# A Methionine among Lysines: Minibinder Mutations on Ribosomal Protein L29

The most distinctive feature of this site is a methionine: a long, flexible, greasy side chain on a helix whose neighbourhood is rich in lysines. A binder here has two different jobs, covering a hydrophobic patch and answering positive charge. The target is 50S ribosomal protein L29 from Karimacvirus, a protein of the large ribosomal subunit. The binder is a minibinder of 84 residues.

Nothing here was tested at the bench; structures and binding effects alike are a model's predictions.

Target sequence: MNPEEEIRFYENLKRDLPGKERELSQLERSMRGKSGDELKKIRNKATILAMEIGGMKNTMKAIRHKRGLK

Starting binder sequence: MSKAEKILKEVKDLAVKLAKEWIKQEKSPENRKNIKILADIIVDSNQEDPEILQKALDVLKEPPESVNDLMEKLKEALQILDED

Here is the predicted structure of the unmutated complex.
């Protein structure tokens, strides 16, 4: 990936991350009052989303260091 | 054991097998952790529809080409297993 494509990718991640974090917060809040299979499905979905968010953050960190961004 | 229970067992067994094989060779601690998490969620699945279970099994039977492909297949299988 050339430098301009990589910086654009970084900017897309930065743009999309807050929406993902809000979605995770909504899932975590929706667990209240849930039990059994319903709670399990919501928790699994939250877990997968948290992994996606972590990956986005790690990718952004790597691009910042590689390209000297702040 | 019902047809669904047999297929579910095959899905769980295959997910565990794939996770163990790929974790053994994977150098990234983050990737090893994520593979384990995805496999553990599959192991905890309660899906009862044989058609949905077969669909998930078919996804996992396709040999992964990379660790990223494995994680995409595990995520896809999980999404299928969560169908009502």
């Amino acid at each position: 990936m050339n430098p301009e494509e990589e910086i654009r990718f970084y900017e897309n991640l930065k743009r999309d991350l807050p929406g993902k974090e809000r979605e995770l917060s909504q899932l975590e809040r929706s667990m209240r009052g849930k039990s059994g299979d319903e709670l399990k499905k919501i928790r699994n979905k939250a877990t997968i989303l948290a992994m996606e968010i972590g990956g986005m953050k790690n990718t952004m960190k790597a691009i910042r260091h590689k390209r000297g961004l702040k | 054991m019902s047809k669904a229970e047999k297929i579910l067992k095959e899905v769980k067994d295959l997910a565990v097998k794939l996770a163990k094989e790929w974790i053994k060779q994977e150098k990234s601690p983050e990737n090893r952790k994520n593979i384990k998490i995805l496999a553990d969620i599959i192991v905890d699945s309660n899906q009862e529809d044989p058609e949905i279970l077969q669909k998930a099994l078919d996804v996992l039977k396709e040999p992964p080409e990379s660790v990223n492909d494995l994680m995409e297949k595990l995520k896809e299988a999980l999404q299928i297993l969560d169908e009502d």

The methionine is M51 of the target. In the starting design, three residues from the binder's helix 2 pack against it: N34, I37 and L38. Further along the same helix, I41 packs on target residues N44 and T47, and D44 meets target K40 with a salt bridge, packing and a hydrogen bond from its own backbone. At the helix's other end, E30 hydrogen-bonds to target N58. Near the binder's C-terminus, D84 forms a salt bridge with target K41.

Each variant below is compared with the baseline, meaning the best design so far. Mutations always refer to the binder.

## L38I

L38 sits in helix 2 and packs on target M51. The mutation swaps leucine for isoleucine, an isomer with its branch closer to the backbone.

The predicted effect is neutral: the variant scores about the same, and the baseline stays as it was. In the model, I38 still packs on M51 and also reaches target I48, where binder K75 now packs too. The likely reason for the small change is that the two side chains are equally hydrophobic and equal in size. The extra contacts bring no clear predicted gain.

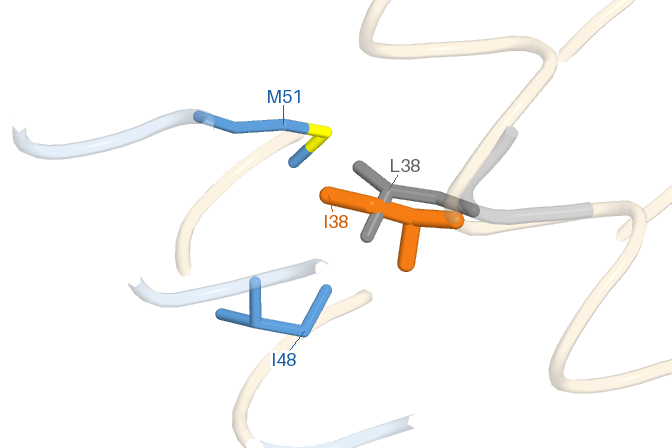
Close-up of L38I, with the old side chain in gray, the new one in orange, and target residues I48 and M51 in blue. Dashes in these pictures mark polar contacts in a single prediction; some don't hold up in repeat predictions, and the text doesn't count them.

## N31I + N34D

Both positions are in helix 2. N31 has no steady contact with the target, while N34 packs on target M51. One mutation replaces a polar side chain with a hydrophobic one; the other turns a neutral amide into a negatively charged acid of nearly the same size.

The pair is predicted to be helpful, and N31I and N34D both enter the baseline. Yet the listed contacts do not move: I31 still touches nothing steadily, and D34 packs on M51 as N34 did. A negative charge may suit a surface with so many lysines, but the two mutations came together, so neither can claim the improvement.

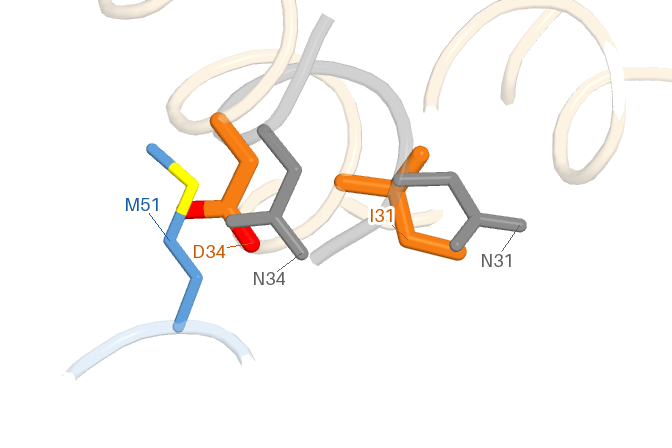
Close-up of N34D and N31I, with target residue M51.

## D49N

D49 lies in a loop and makes no steady contact with the target. The mutation to asparagine keeps the size and removes the negative charge.

This one is predicted to be harmless, with a score about level with the baseline, which is unchanged. N49 makes no steady contact either. The charge at this position probably matters little because it is not engaged with the target.

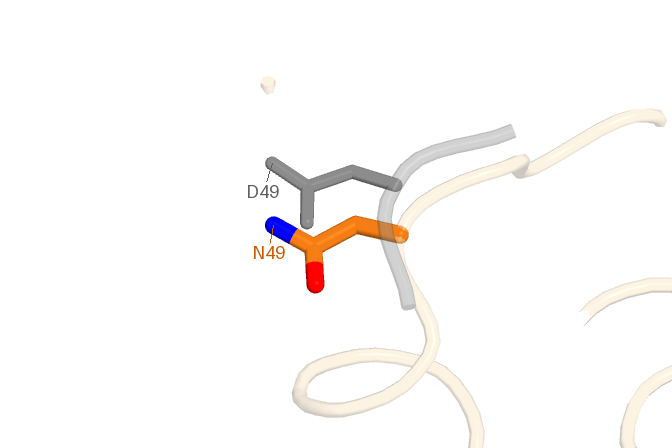
Close-up of D49N, where no target residue is close enough to be drawn.

## D34I

D34, now part of the baseline, packs on target M51 from helix 2. The mutation exchanges this small acid for isoleucine. Since M51 is itself hydrophobic, the swap invites a guess.

The variant is far inferior by the score, and D34 stays. The model no longer gives a dependable placement of the binder, so no new contacts can be read for I34. Isoleucine lacks the acid's charge and polarity, which may count against it here. Still, the contacts alone don't explain so large a drop, and matching grease to grease would have suggested the opposite.

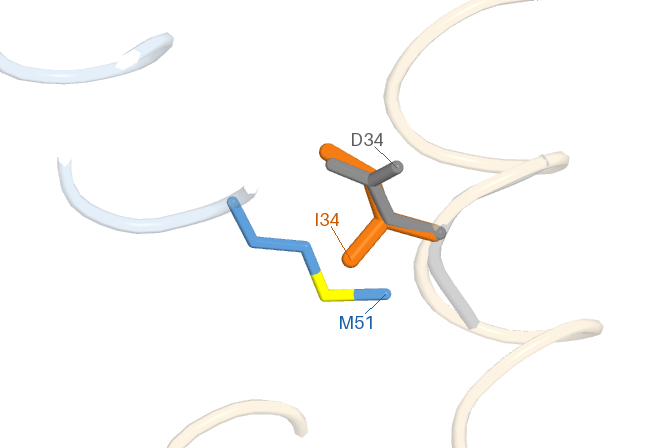
Close-up of D34I, laid onto the earlier design's pose, with target residue M51.

## I37V

I37 is one helical turn from D34 and also packs on target M51. Valine is the same kind of side chain, one carbon shorter.

By prediction, binding is about as good as before, and the baseline keeps I37. V37 still packs on M51. Valine presumably remains hydrophobic enough to do the same job.

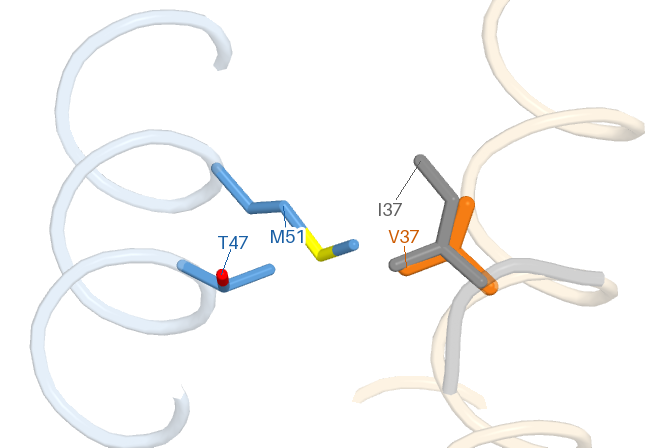
Close-up of I37V, with target residues T47 and M51.

## M71K

M71 is in helix 4 and has no steady contact with the target. The mutation replaces a hydrophobic side chain with a positively charged one.

The modelled interface neither improves nor deteriorates noticeably, so M71 remains. K71 also stays out of steady contact, which probably explains why even a marked change in chemistry has so little predicted effect.

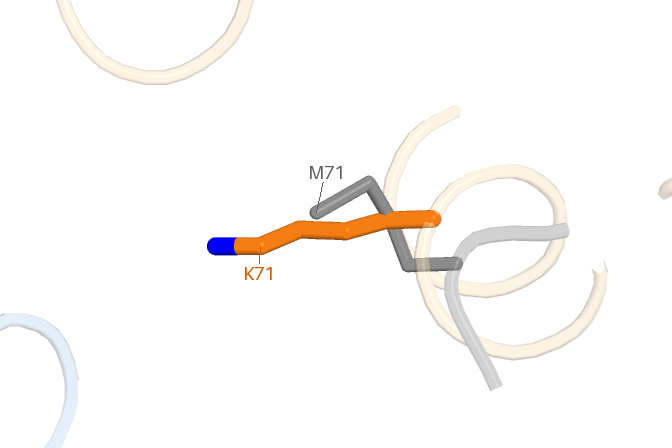
Close-up of M71K, where no target residue is close enough to be drawn.

## I37D

This variant returns to I37, which packs on target M51. This time the hydrophobic side chain becomes aspartate, smaller and negatively charged.

The mutation is predicted to be harmful, and I37 is kept. The binder's placement becomes uncertain, so D37 of the binder cannot be assigned contacts. A charged group is likely a poor partner for M51's greasy side chain. Valine, which stays hydrophobic, was tolerated at this same position.

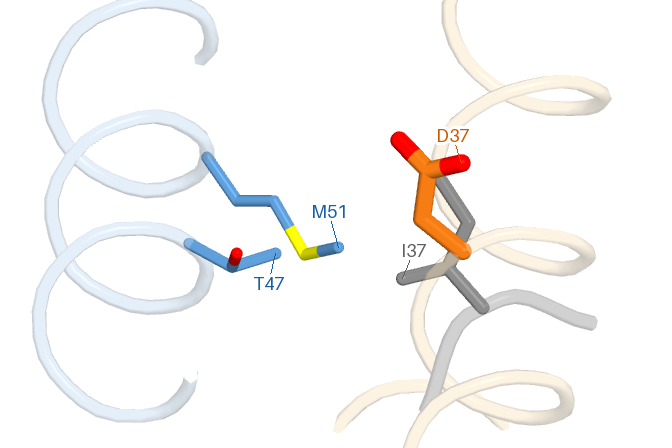
Close-up of I37D, with target residues T47 and M51.

## D44E

D44, in helix 2, has the richest set of contacts with target K40: a salt bridge, packing, and a hydrogen bond from its backbone. Glutamate carries the same charge on a side chain one carbon longer.

The modelled interface improves, and D44E joins the baseline. The surprise is in the contacts: E44 keeps only the backbone hydrogen bond to K40, losing both the salt bridge and the packing. Elsewhere, in helix 4, L78 now packs on target N44 and Q79 on target I48. These new contacts may make up for what was lost at K40, though the model does not show why the longer acid would bring them about.

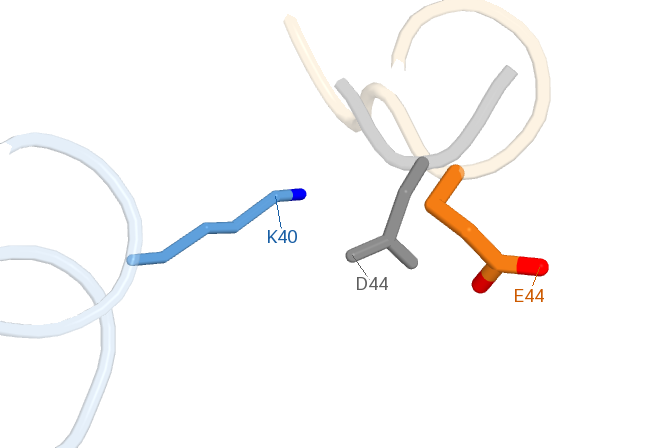
Close-up of D44E, with target residue K40.

## D34R + Q47D

D34 packs on target M51, while Q47, in a loop, has no steady target contact. One mutation reverses the charge at position 34 from negative to positive; the other introduces a negative charge at position 47.

Together they are predicted to diminish binding severely, and neither is adopted. There is no trustworthy placement from which to read contacts for either new residue. Arginine may be repelled by this lysine-rich surface, but the pair does not show which mutation does the damage.

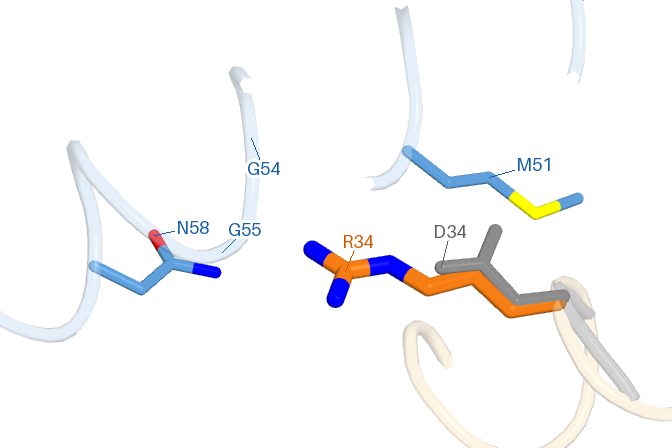
Close-up of D34R, laid onto the earlier design's pose, with target residues M51, G54, G55 and N58.

## E30D + K75E

E30, in helix 2, hydrogen-bonds to target N58. K75, in helix 4, packs on target I48 and M51. The first mutation shortens an acid by one carbon; the second turns a lysine into an acid.

The predicted effect is strongly negative, and the baseline keeps E30 and K75. The model loses its firm view of how the binder sits, leaving the fate of both sets of contacts unknown. Shortening E30 could cost its reach to N58, and replacing K75 removes a long side chain from the hydrophobic patch. Either could contribute, and this variant can't separate them.

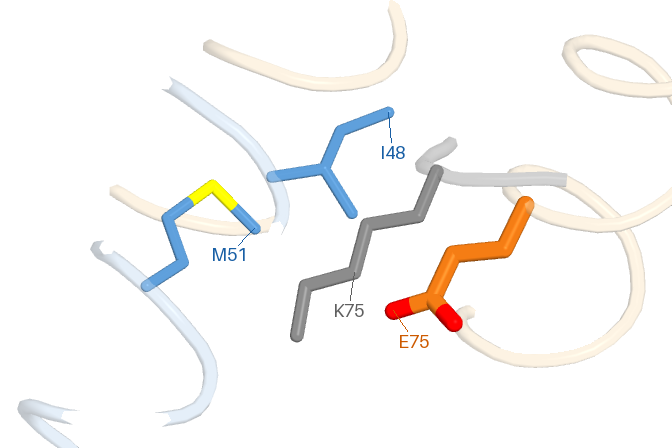
Close-up of K75E, with target residues I48 and M51.

## I41Y + E44R

I41 packs on target T47, and E44 makes its backbone hydrogen bond to target K40. Tyrosine brings a larger, aromatic side chain to position 41; arginine reverses the charge at position 44.

The variant falls far below the baseline in predicted binding, so I41 and E44 stay. No reliable contacts can be assigned to Y41 or R44. Arginine close to K40 would put like charges together, a plausible cause, but the bulk of tyrosine could matter as well.

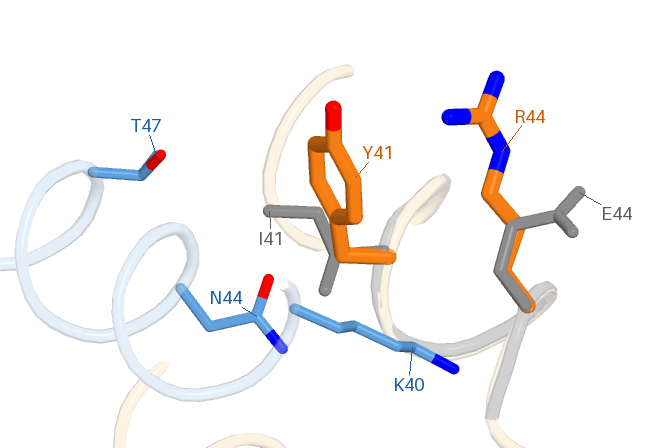
Close-up of I41Y and E44R, laid onto the earlier design's pose, with target residues K40, N44 and T47.

## Q79F

Q79 sits in helix 4 and packs on target I48. Phenylalanine replaces its polar side chain with a bulky aromatic ring, which might seem a natural partner for an isoleucine.

The mutation is predicted to be very harmful, and Q79 stays. F79 makes no steady contact with the target. Its neighbours suffer too: K75 no longer packs on I48, and L78 no longer packs on N44. The rigid ring probably fits poorly in the space that glutamine occupies, disturbing this part of helix 4.

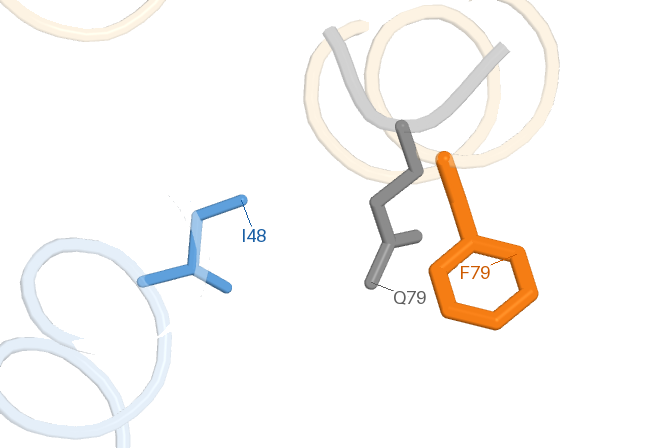
Close-up of Q79F, with target residue I48.

## K75L + D84E

K75 packs on target I48 and M51, and D84 forms a salt bridge with target K41. Leucine is hydrophobic like the two residues K75 touches, while glutamate keeps the charge of D84 and adds length.

This pair is predicted to weaken binding greatly, and the baseline is unchanged. The modelled placement is too uncertain to show what L75 or E84 touches. Leucine loses lysine's length and charge, which may matter, but the longer acid at position 84 is an equally open suspect.

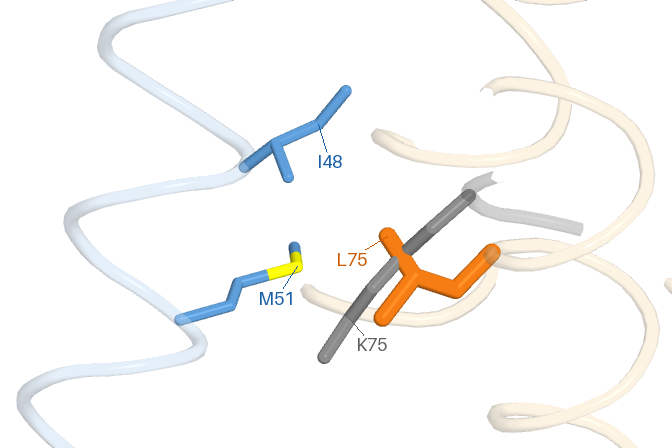
Close-up of K75L, with target residues I48 and M51.

## D82N

D82, in helix 4, works with two target residues. It packs on K41, makes a backbone hydrogen bond to it, and hydrogen-bonds to N44. Asparagine has almost the same shape but no charge.

The variant is inferior by the score, and D82 remains. N82 still packs on K41 and hydrogen-bonds to N44. Its side chain now hydrogen-bonds to K41's backbone, in place of the bond from the binder's own backbone, and L78 loses its packing on N44. Losing a negative charge beside a lysine is the likely cost.

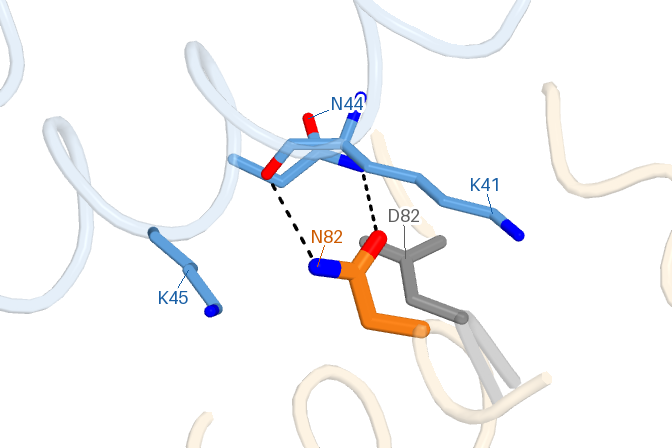
Close-up of D82N, with target residues K41, N44 and K45.

## D82T

The same residue, with the same contacts to target K41 and N44, now becomes threonine: uncharged, with a hydroxyl and a methyl group.

Predicted binding drops sharply, further than with asparagine, and D82 is retained. The model offers no settled placement, so T82 has no readable contacts. Like asparagine, threonine lacks the negative charge that suits K41; it is also a poorer mimic of aspartate's shape.

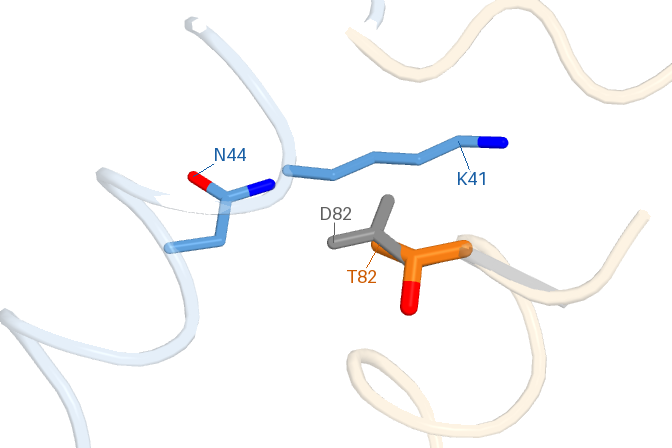
Close-up of D82T, laid onto the earlier design's pose, with target residues K41 and N44.

## E44A + D82E

E44 gives its backbone hydrogen bond to target K40, and D82 engages target K41 and N44. Alanine removes the acid at position 44, while glutamate keeps the charge at position 82 on a longer side chain.

The modelled interface deteriorates badly, so both original residues stay. Contacts for A44 and E82 cannot be read with any confidence. The lost charge near K40 and the extra length at position 82 are both possible causes, and the variant doesn't tell them apart.

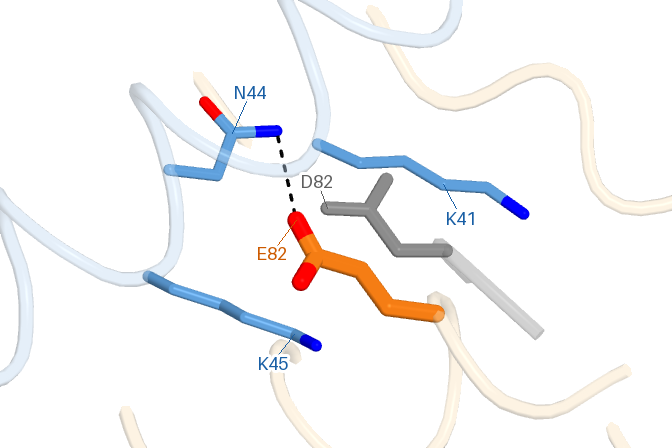
Close-up of D82E, with target residues K41, N44 and K45.

## D34E + Q54E

D34 packs on target M51; Q54, in helix 3, has no steady target contact. Both positions become glutamate, which lengthens the acid at 34 and adds a charge at 54.

The predicted effect is negative, and large. D34 and Q54 are kept. Once again the binder's position is unresolved, so neither E34 nor E54 has contacts to report. The longer side chain may not fit against M51 as aspartate does, but the change at position 54 cannot be ruled out.

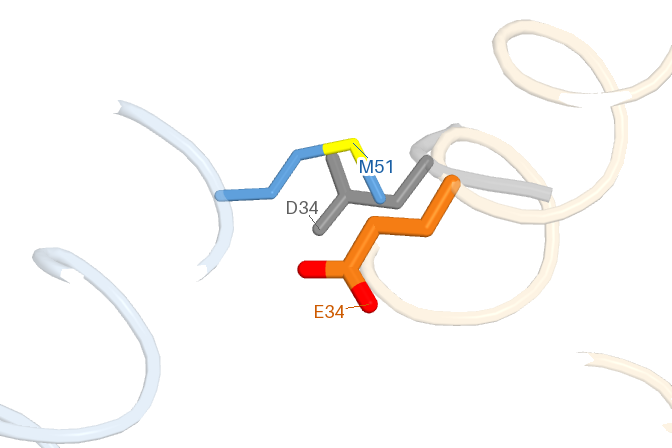
Close-up of D34E, with target residue M51.

## I41A

I41, in the middle of helix 2, packs on target T47. Alanine cuts the side chain down to a single methyl group, giving up most of its hydrophobic surface.

The variant is predicted to boost binding by a wide margin, and I41A enters the baseline. It does so with less contact, not more: A41 makes only a glancing contact with target N44, and the packing on T47 is gone. The smaller side chain may relieve crowding between the helices, but the contacts don't show this directly.

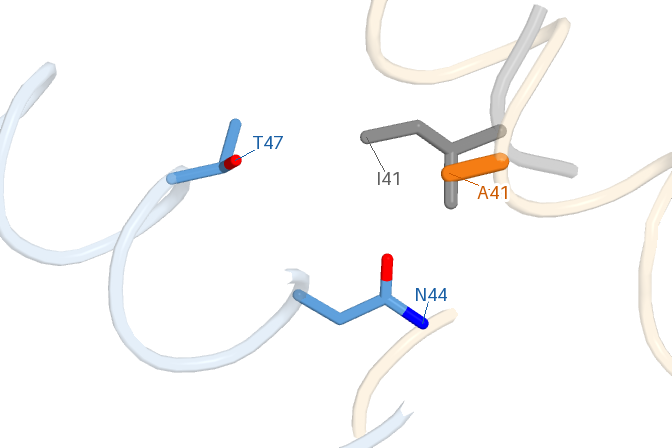
Close-up of I41A, with target residues N44 and T47.

## The best design

The last baseline is the best design overall. It carries N31I, N34D, I41A and D44E, and is predicted to be far better than the start.

Best binder sequence: MSKAEKILKEVKDLAVKLAKEWIKQEKSPEIRKDIKILADAIVESNQEDPEILQKALDVLKEPPESVNDLMEKLKEALQILDED

Its modelled interface is confident. D34, I37 and L38 cover target M51, joined by K75, which also packs on I48. L78 packs on N44 and I48, and Q79 on I48. E44 keeps its backbone hydrogen bond to K40. D82 packs on K41 and hydrogen-bonds to N44, while D84 holds its salt bridge with K41. The starting hydrogen bond from E30 to N58 is no longer among the contacts.

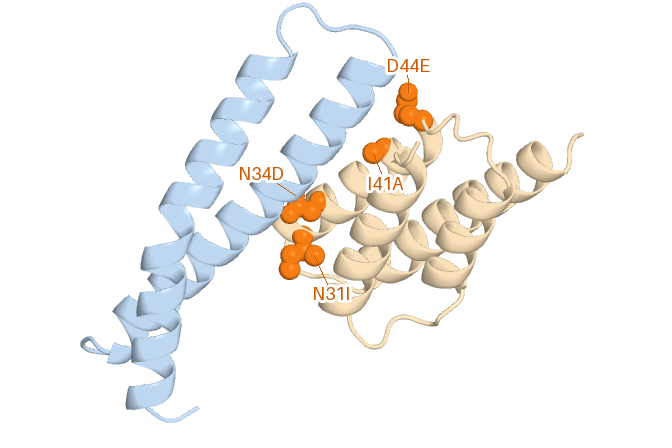
The whole final complex, with the target in pale blue, the binder in pale orange, and the side chains that differ from the start as orange spheres.

## What this target wants from a binder

The predictions favor a binder that covers M51 and I48 while placing acids near K40 and K41. Positions 37 and 38 call for medium-sized hydrophobic side chains: isoleucine and valine are about equal at 37, as are leucine and isoleucine at 38, whereas aspartate at 37 is worse.

Position 34 also faces M51, but hydrophobicity is not the answer there. Aspartate belongs to the best design, and isoleucine is far worse. Arginine and glutamate also fail at 34, though each was tried alongside another mutation. Position 41 favors a small side chain: alanine is much better than isoleucine, and a failed pair containing tyrosine is at least consistent with that.

For the lysines, glutamate is preferred to aspartate at position 44, even without a modelled salt bridge. Position 82 wants aspartate, since asparagine is worse and threonine much worse. Glutamate there remains doubtful, having been tried only together with E44A. Aspartate at 84 is worth keeping for its salt bridge to K41, although its one replacement was also part of a pair.

In helix 4, the predictions favor keeping glutamine at 79 and avoiding phenylalanine. Lysine at 75 looks valuable, as both variants that replaced it failed, but each carried a second mutation. L78 was never mutated, so its contacts are the only argument for it.

The broader lesson is that contact counts can mislead. Two of the predicted improvements, D44E and I41A, came with fewer contacts at the mutated residue itself. On this target, the fit of the whole interface seems to matter more than how much any one side chain touches.